Mutations in a minibinder against a Bdellovibrio acyl-CoA thioesterase

The target was an acyl-CoA thioesterase from Bdellovibrio sp., or possibly one domain of it: MSEVYKSKMTVLFHQADPAGIMFFAHVFTLAHNAYEGFIQACGFDWKDWFAEPKFLVPIRHSEADYLRPFRAGESYEIEARVTEISSTSFKIHYDFLNGPHKHAVVQMVHTCIDPKTFQKSNLPEEVKLGLKTFYHQSEKLP

The starting design was a 76-residue minibinder: MLEVVLAINGDRVYAAVSLYDGDEVYRKVVKAVRRGDLITVEASLPYRGEPRDRRFRIEVKTKRDGELRFLFPVQN

Predicted starting complex, target first:
């Protein structure tokens, strides 16, 4: 049974321009903040994933579609879904929502590397098991 | 409710343990121990309103490999 990871965030004053509109690049840091909660929701400890990793899953590719402006002081829900899992990589799709309105879409591709050799390696079996809880068949996006 | 999803590959067994507590879900991925037909899963998970994680020990007998899913009631 596939789940959707959900988190909430509020656009802060310092993240916006003088008109109160969030600077576009923050969408990636906000997605990554959700990602940190997401891996814990998958069943992994933050320290094992980021601080003292036995494997590394750096971002190889990121992209964003900007559909509606984000405004300082307003809150948004981030929905995260895993849309691809391969032998070495996984892709997470993030929807930024305010009620029925989608404000942005972010996609991040992570590739597993061995921290000792820095060579691409297979995703550990336990990582794929944890990600599968949130796996959804990919929907094609423009 | 406690959900245990096993990924069994011979002697290598991993478990995704999910504790559903009202609107909250707590999850851990752990390595399980297989001895003969017996698979033992141990996980400590946060439980709302308690100062310490609640420990769960699940035992399942199977000769099968692959993915297996189990649901267990949790008594308060």
């Amino acid at each position: 049974m596939s789940e959707v990871y959900k988190s909430k965030m509020t656009v802060l004053f310092h993240q916006a321009d003088p008109a109160g509109i969030m600077f576009f690049a923050h969408v990636f840091t906000l997605a990554h903040n959700a990602y940190e909660g997401f891996i814990q929701a998958c069943g992994f400890d933050w320290k094992d994933w980021f601080a003292e990793p036995k494997f590394l899953v750096p971002i190889r590719h990121s992209e964003a579609d900007y559909l509606r402006p984000f405004r300082a002081g307003e809150s948004y829900e981030i929905e995260a879904r895993v849309t691809e899992i391969s032998s070495t990589s996984f892709k997470i799709h993030y929807d930024f929502l305010n009620g029925p309105h989608k404000h942005a879409v972010v996609q991040m591709v992570h590739t597993c590397i061995d921290p000792k050799t820095f060579q691409k390696s297979n995703l550990p079996e336990e990582v794929k098991l944890g990600l599968k809880t949130f796996y959804h068949q990919s929907e094609k996006l423009p | 409710m406690l959900e245990v999803v096993l990924a069994i590959n011979g002697d290598r067994v991993y478990a995704a343990v999910s504790l559903y507590d009202g609107d909250e879900v707590y999850r851990k991925v752990v390595k399980a121990v297989r001895r003969g037909d017996l698979i033992t899963v141990e996980a400590s998970l946060p439980y709302r309103g308690e100062p310490r994680d609640r420990r769960f020990r699940i035992e399942v007998k199977t000769k099968r490999d692959g993915e297996l899913r189990f649901l267990f009631p949790v008594q308060n």

The site combined the target's Ala41–Asp45 stretch, where a helix runs into a loop, with Glu3 and a helical face bearing Glu125, Glu126, Leu129, Lys132 and Thr133. The binder met it with β-strands. All structures and effects on binding were computed rather than measured. Each mutant was made from, and compared with, the best binder so far, termed the baseline.

1. V29L altered a strand 3 valine that formed a backbone hydrogen bond with target Gly43 and packed against Gly43, Phe44 and Glu126. The modelled interaction became much weaker, and no reliable pose emerged. The longer leucine may have crowded the target loop and disturbed the backbone pairing.

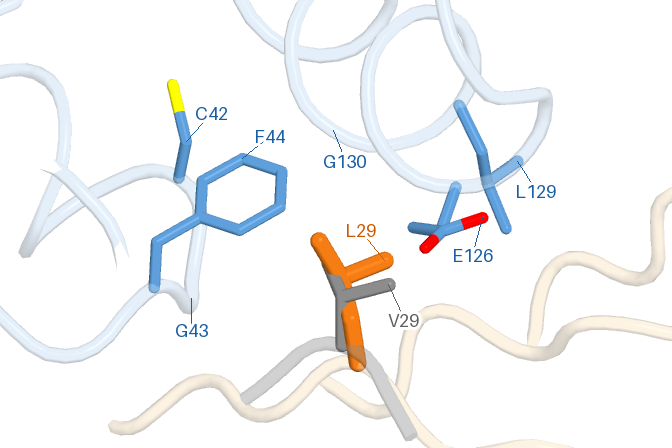
V29L near Gly43, Phe44 and Glu126, with the old side chain gray, the new one orange and target residues blue. Dashes in these pictures mark polar contacts in a single prediction; only those that persist from model to model count as bonds in the text.

2. A16V enlarged a strand 2 alanine that rested on target Leu129. The modelled interaction strengthened, and this mutant became the baseline. Valine kept the same partner, probably covering more of its nonpolar surface while also suiting a β-strand.

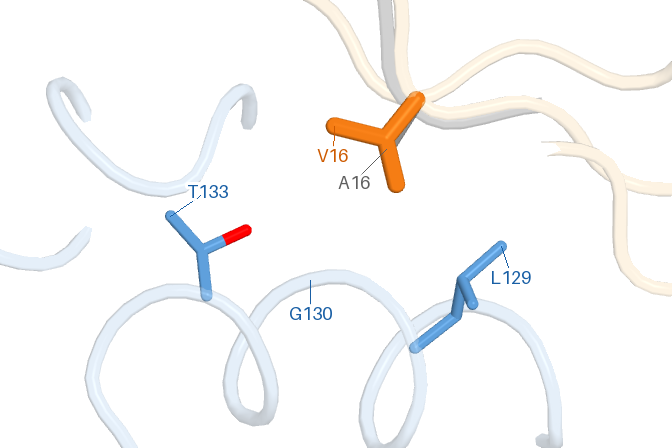
A16V beside target Leu129, Gly130 and Thr133.

3. A7R replaced another alanine touching target Leu129, this one on strand 1. A far weaker modelled interaction resulted, with no dependable placement of the binder. A long, charged side chain probably fitted poorly between the leucine and the target's positive Lys132.

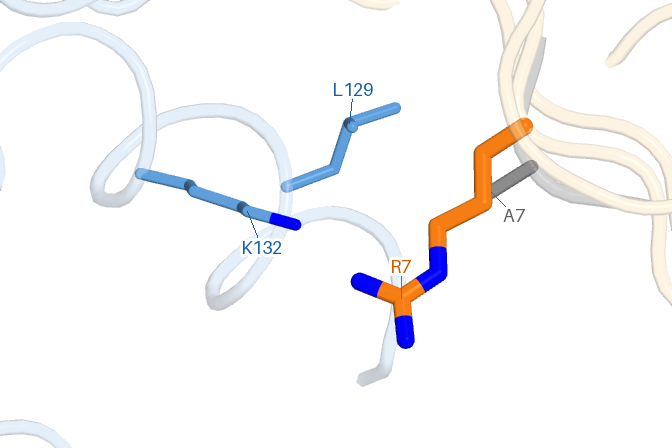
A7R near target Leu129 and Lys132.

4. V5L and R27H were introduced together. Binder Val5, on strand 1, grazed target Leu129. Binder Arg27, on strand 3, formed a salt bridge with target Glu3, hydrogen-bonded to the Ala41 backbone, and packed against Cys42, Gly43 and Thr133. The modelled interaction weakened sharply, leaving the pose uncertain. Histidine, shorter and mostly neutral, was the likelier cause, although the two effects could not be separated.

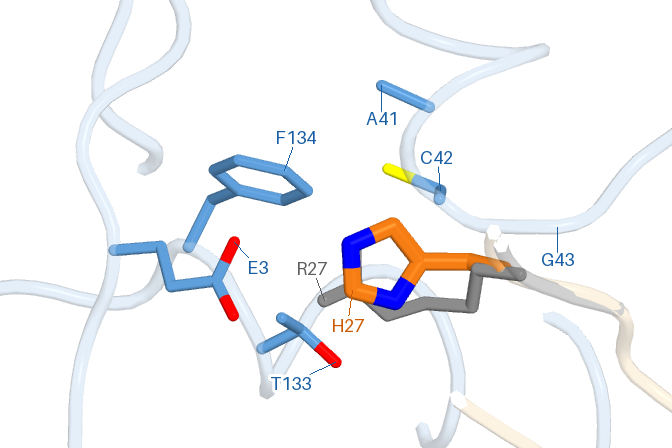
R27H, placed on the baseline pose, near target Glu3, Ala41 and Cys42.

5. K28N changed a strand 3 lysine that, in this baseline, only brushed target Gly43 and Asp45. The modelled interaction was much weaker, and the binder found no convincing pose. Such light contacts did not explain this; lost attraction to Asp45 or asparagine's low strand propensity might have contributed.

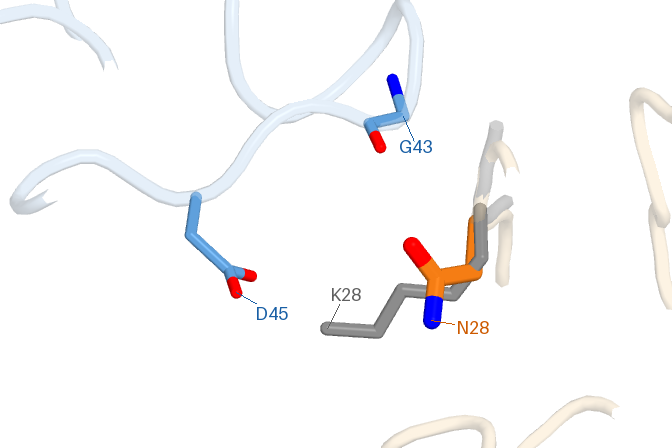
K28N, placed on the baseline pose, near target Gly43 and Asp45.

6. R12I replaced a strand 2 arginine then in marginal contact with target Glu125. The mutation weakened the modelled interaction. Isoleucine made no lasting target contact, suggesting that even a loosely held positive charge helped beside the glutamate.

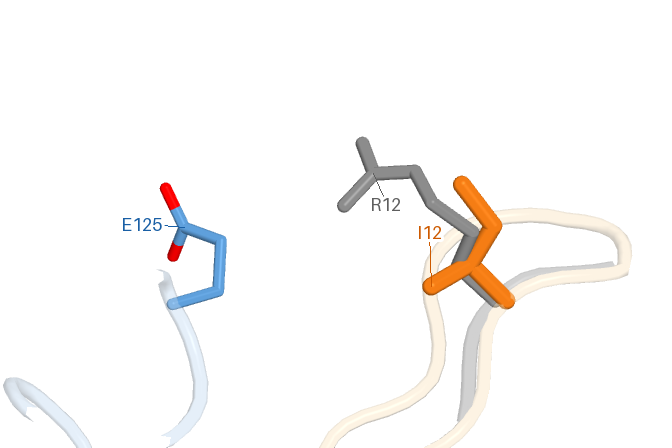
R12I near target Glu125.

7. R27W put tryptophan in place of the arginine linking target Glu3 and the Ala41 backbone. Here the modelled interaction grew far weaker, with no trustworthy pose. The rigid, neutral indole could form no salt bridge and was probably awkward against the helix end.

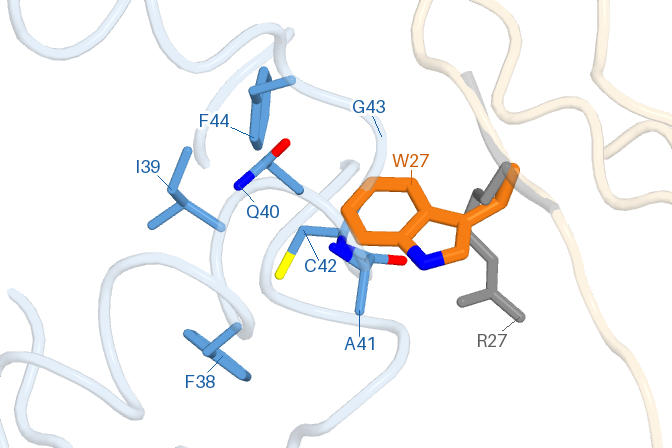
R27W, placed on the baseline pose, near target Ala41, Cys42 and Gly43.

8. R27K exchanged the same arginine, the partner of target Glu3 and Ala41, for another cation. The modelled interaction again became much weaker, and the pose was unresolved. Charge alone was apparently insufficient: arginine's longer reach and branched guanidinium group may have been needed to engage both partners at once.

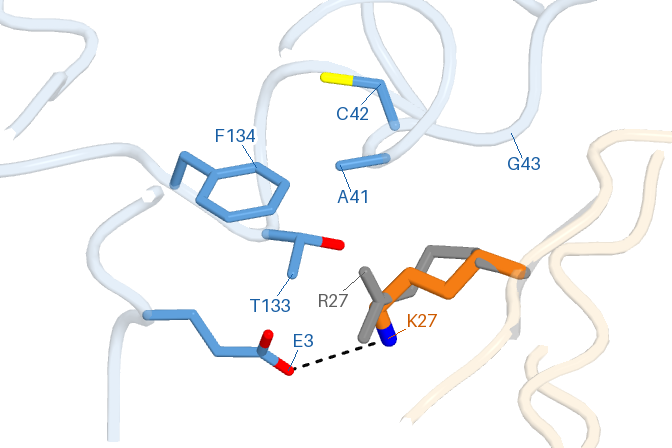
R27K near target Glu3, Ala41 and Cys42.

9. Y14V removed a strand 2 aromatic ring that lay against target Glu125 and Glu126. What followed was a far weaker modelled interaction without a credible pose. Valine was probably too short to cover the carbon portions of these glutamates.

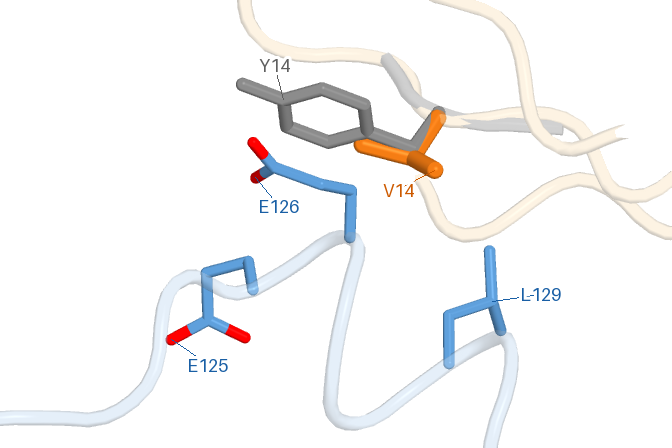
Y14V, placed on the baseline pose, near target Glu125, Glu126 and Leu129.

10. Y14W enlarged that ring over target Glu125 and Glu126, while E67D shortened a strand 7 glutamate salt-bridged to target Lys132. The modelled interaction grew stronger, and both mutations entered the baseline. Binder Trp14 packed against Glu126 but no longer Glu125, and binder Asp67 retained the salt bridge. A broader ring or a less flexible acid could have helped, but neither was tested alone.

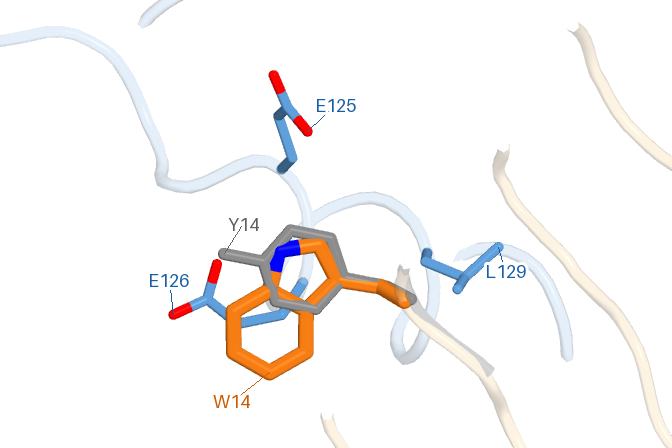
Y14W beside target Glu125, Glu126 and Leu129.

11. R27Y substituted tyrosine for the arginine that still engaged target Glu3 and Ala41–Gly43. The modelled interaction was greatly weakened, and no pose could be assigned with confidence. A single neutral hydroxyl presumably could not replace the guanidinium group's charge and multiple hydrogen-bond donors.

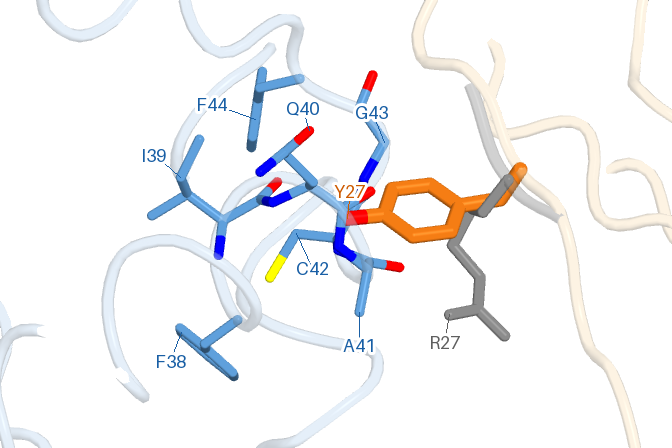
R27Y, placed on the baseline pose, near target Ala41, Cys42 and Gly43.

12. R69Y changed a strand 7 arginine that packed against target Met1. This mutant gave a much weaker modelled interaction and no reliable pose. One contact at the target's chain terminus did not readily account for so large an effect.

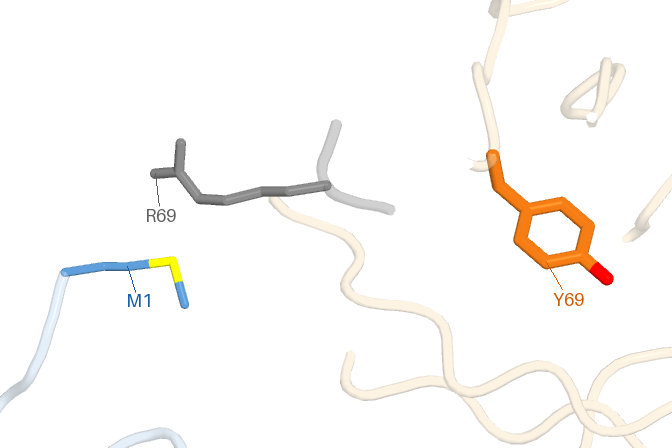
R69Y, placed on the baseline pose, near target Met1.

13. A7G removed the methyl group with which binder Ala7 touched target Leu129. A stronger modelled interaction resulted, and the mutation was carried forward. Glycine scarcely reached the leucine, so added contact was not the explanation. Together with A7R, this suggested that space was tight and that a smaller residue let the surfaces settle together.

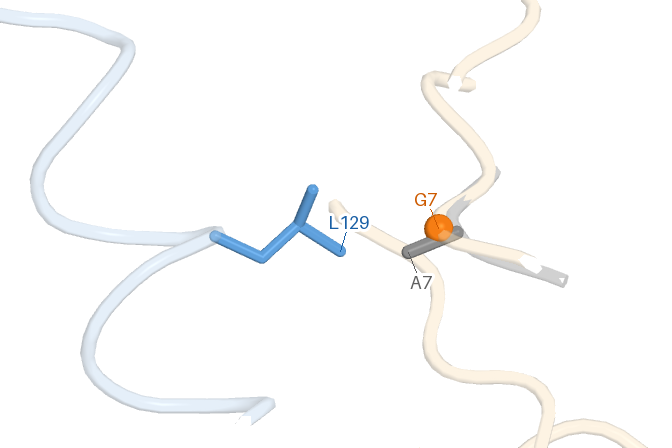
A7G beside target Leu129.

14. L71R placed a charge on strand 7, where the leucine had no persistent target contact. The modelled interaction was essentially unchanged, and the baseline stood. Arginine also found no steady partner, consistent with a position outside the interface.

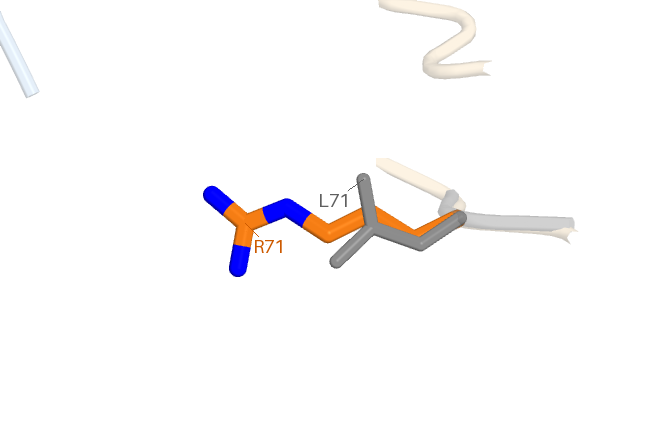
L71R, with no target residue close enough to draw.

15. V33T added a hydroxyl at a strand 4 position that made no regular contact with the target. It left the modelled interaction about the same and was not retained. The similarly shaped threonine also stayed clear; binder Arg27 regained its contact with target Thr133, without evident benefit.

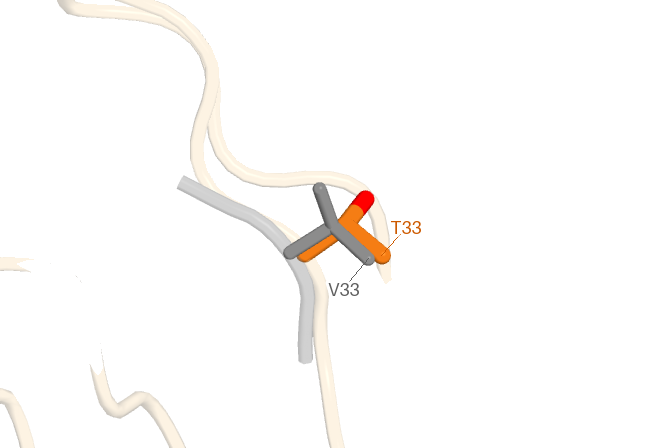
V33T, with no target residue close enough to draw.

16. V5M lengthened the valine that grazed target Leu129, and W14N replaced the tryptophan lying on target Glu126. Together they made the modelled interaction weaker. Binder Met5 now packed against Leu129, binder Asn14 still touched Glu126, and binder Arg27 reached Thr133. Losing the ring was a plausible cause, given Y14V, but methionine might also have crowded the interface.

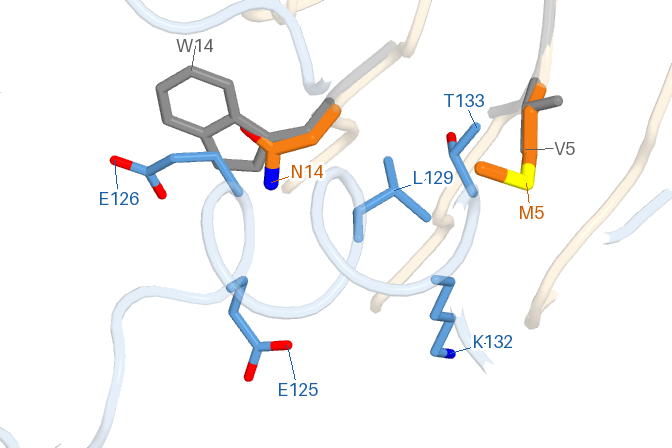
W14N and V5M near target Glu125, Glu126 and Leu129.

17. E24R reversed the charge of a strand 3 residue lacking any stable target contact. The modelled interaction hardly changed, so the baseline was kept. The new arginine remained unengaged, probably too distant for its charge to matter, although binder Arg27 again touched target Thr133.

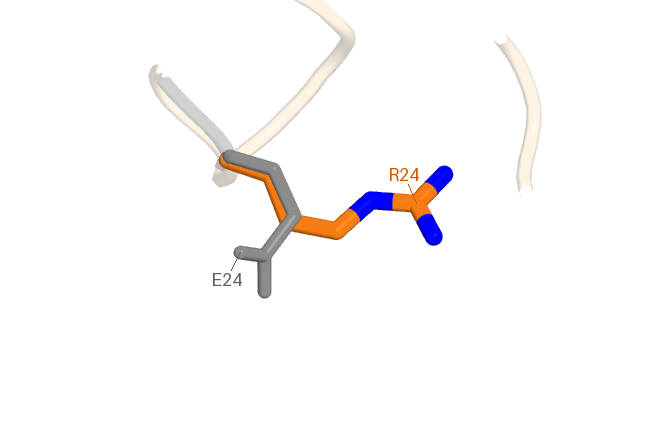
E24R, with no target residue close enough to draw.

18. R27S and K28V replaced both the arginine that held target Glu3 and Ala41–Gly43 and the lysine that brushed Gly43 and Asp45. The modelled interaction became far weaker, with no well-defined pose. Two positive charges were lost near acidic target residues, and earlier mutants suggested that either substitution might have sufficed.

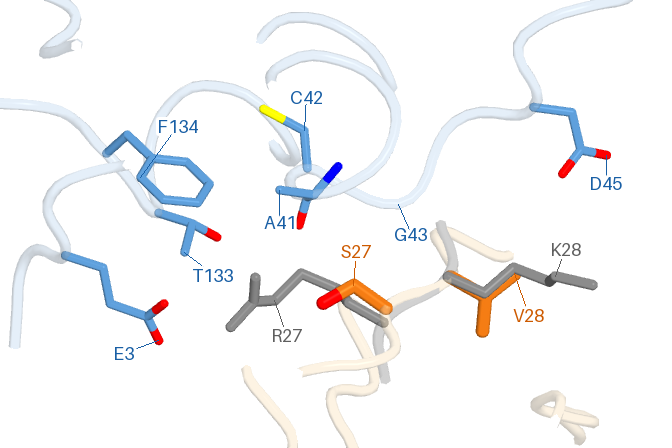
R27S and K28V, placed on the baseline pose, near target Glu3, Ala41, Gly43 and Asp45.

The best design was mutant 13, carrying A7G, Y14W, A16V and E67D. Its modelled interaction was much stronger than that of the starting design, and its interface was predicted with confidence.

Its sequence was: MLEVVLGINGDRVWAVVSLYDGDEVYRKVVKAVRRGDLITVEASLPYRGEPRDRRFRIEVKTKRDGDLRFLFPVQN

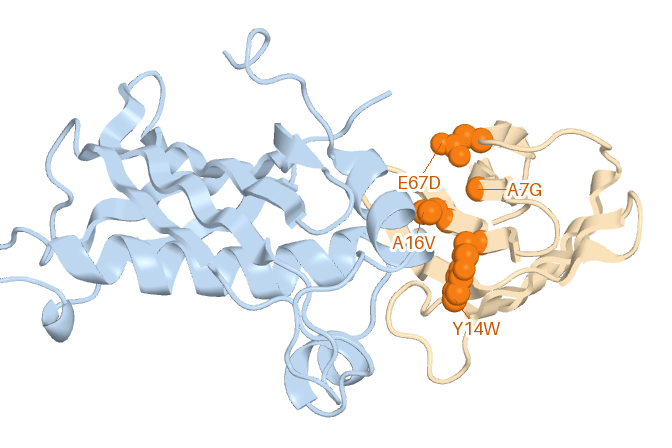
The final complex, with the target pale blue, the binder pale orange and side chains differing from the start as orange spheres.

At the target's Ala41–Phe44 stretch, the predictions favored binder Arg27, bridging Glu3 and the Ala41 backbone, and the compact Val29, pairing with the Gly43 backbone. Lysine and aromatics at position 27 and leucine at 29 were strongly disfavored. Binder Lys28 and Arg69 were also best left in place, for reasons their contacts did not reveal.

On the target's helical face, the predictions favored valine at binder position 16 against Leu129, glycine rather than a bulky cation at 7, an aromatic ring rather than a small side chain at 14 over Glu126, and arginine rather than isoleucine at 12 beside Glu125. An acid at 67 paired with target Lys132, while binder Asn9 and Tyr20, never varied, hydrogen-bonded to target Glu125 and Glu3, respectively. The substitutions tried at binder positions 24, 33 and 71, away from the interface, made little predicted difference.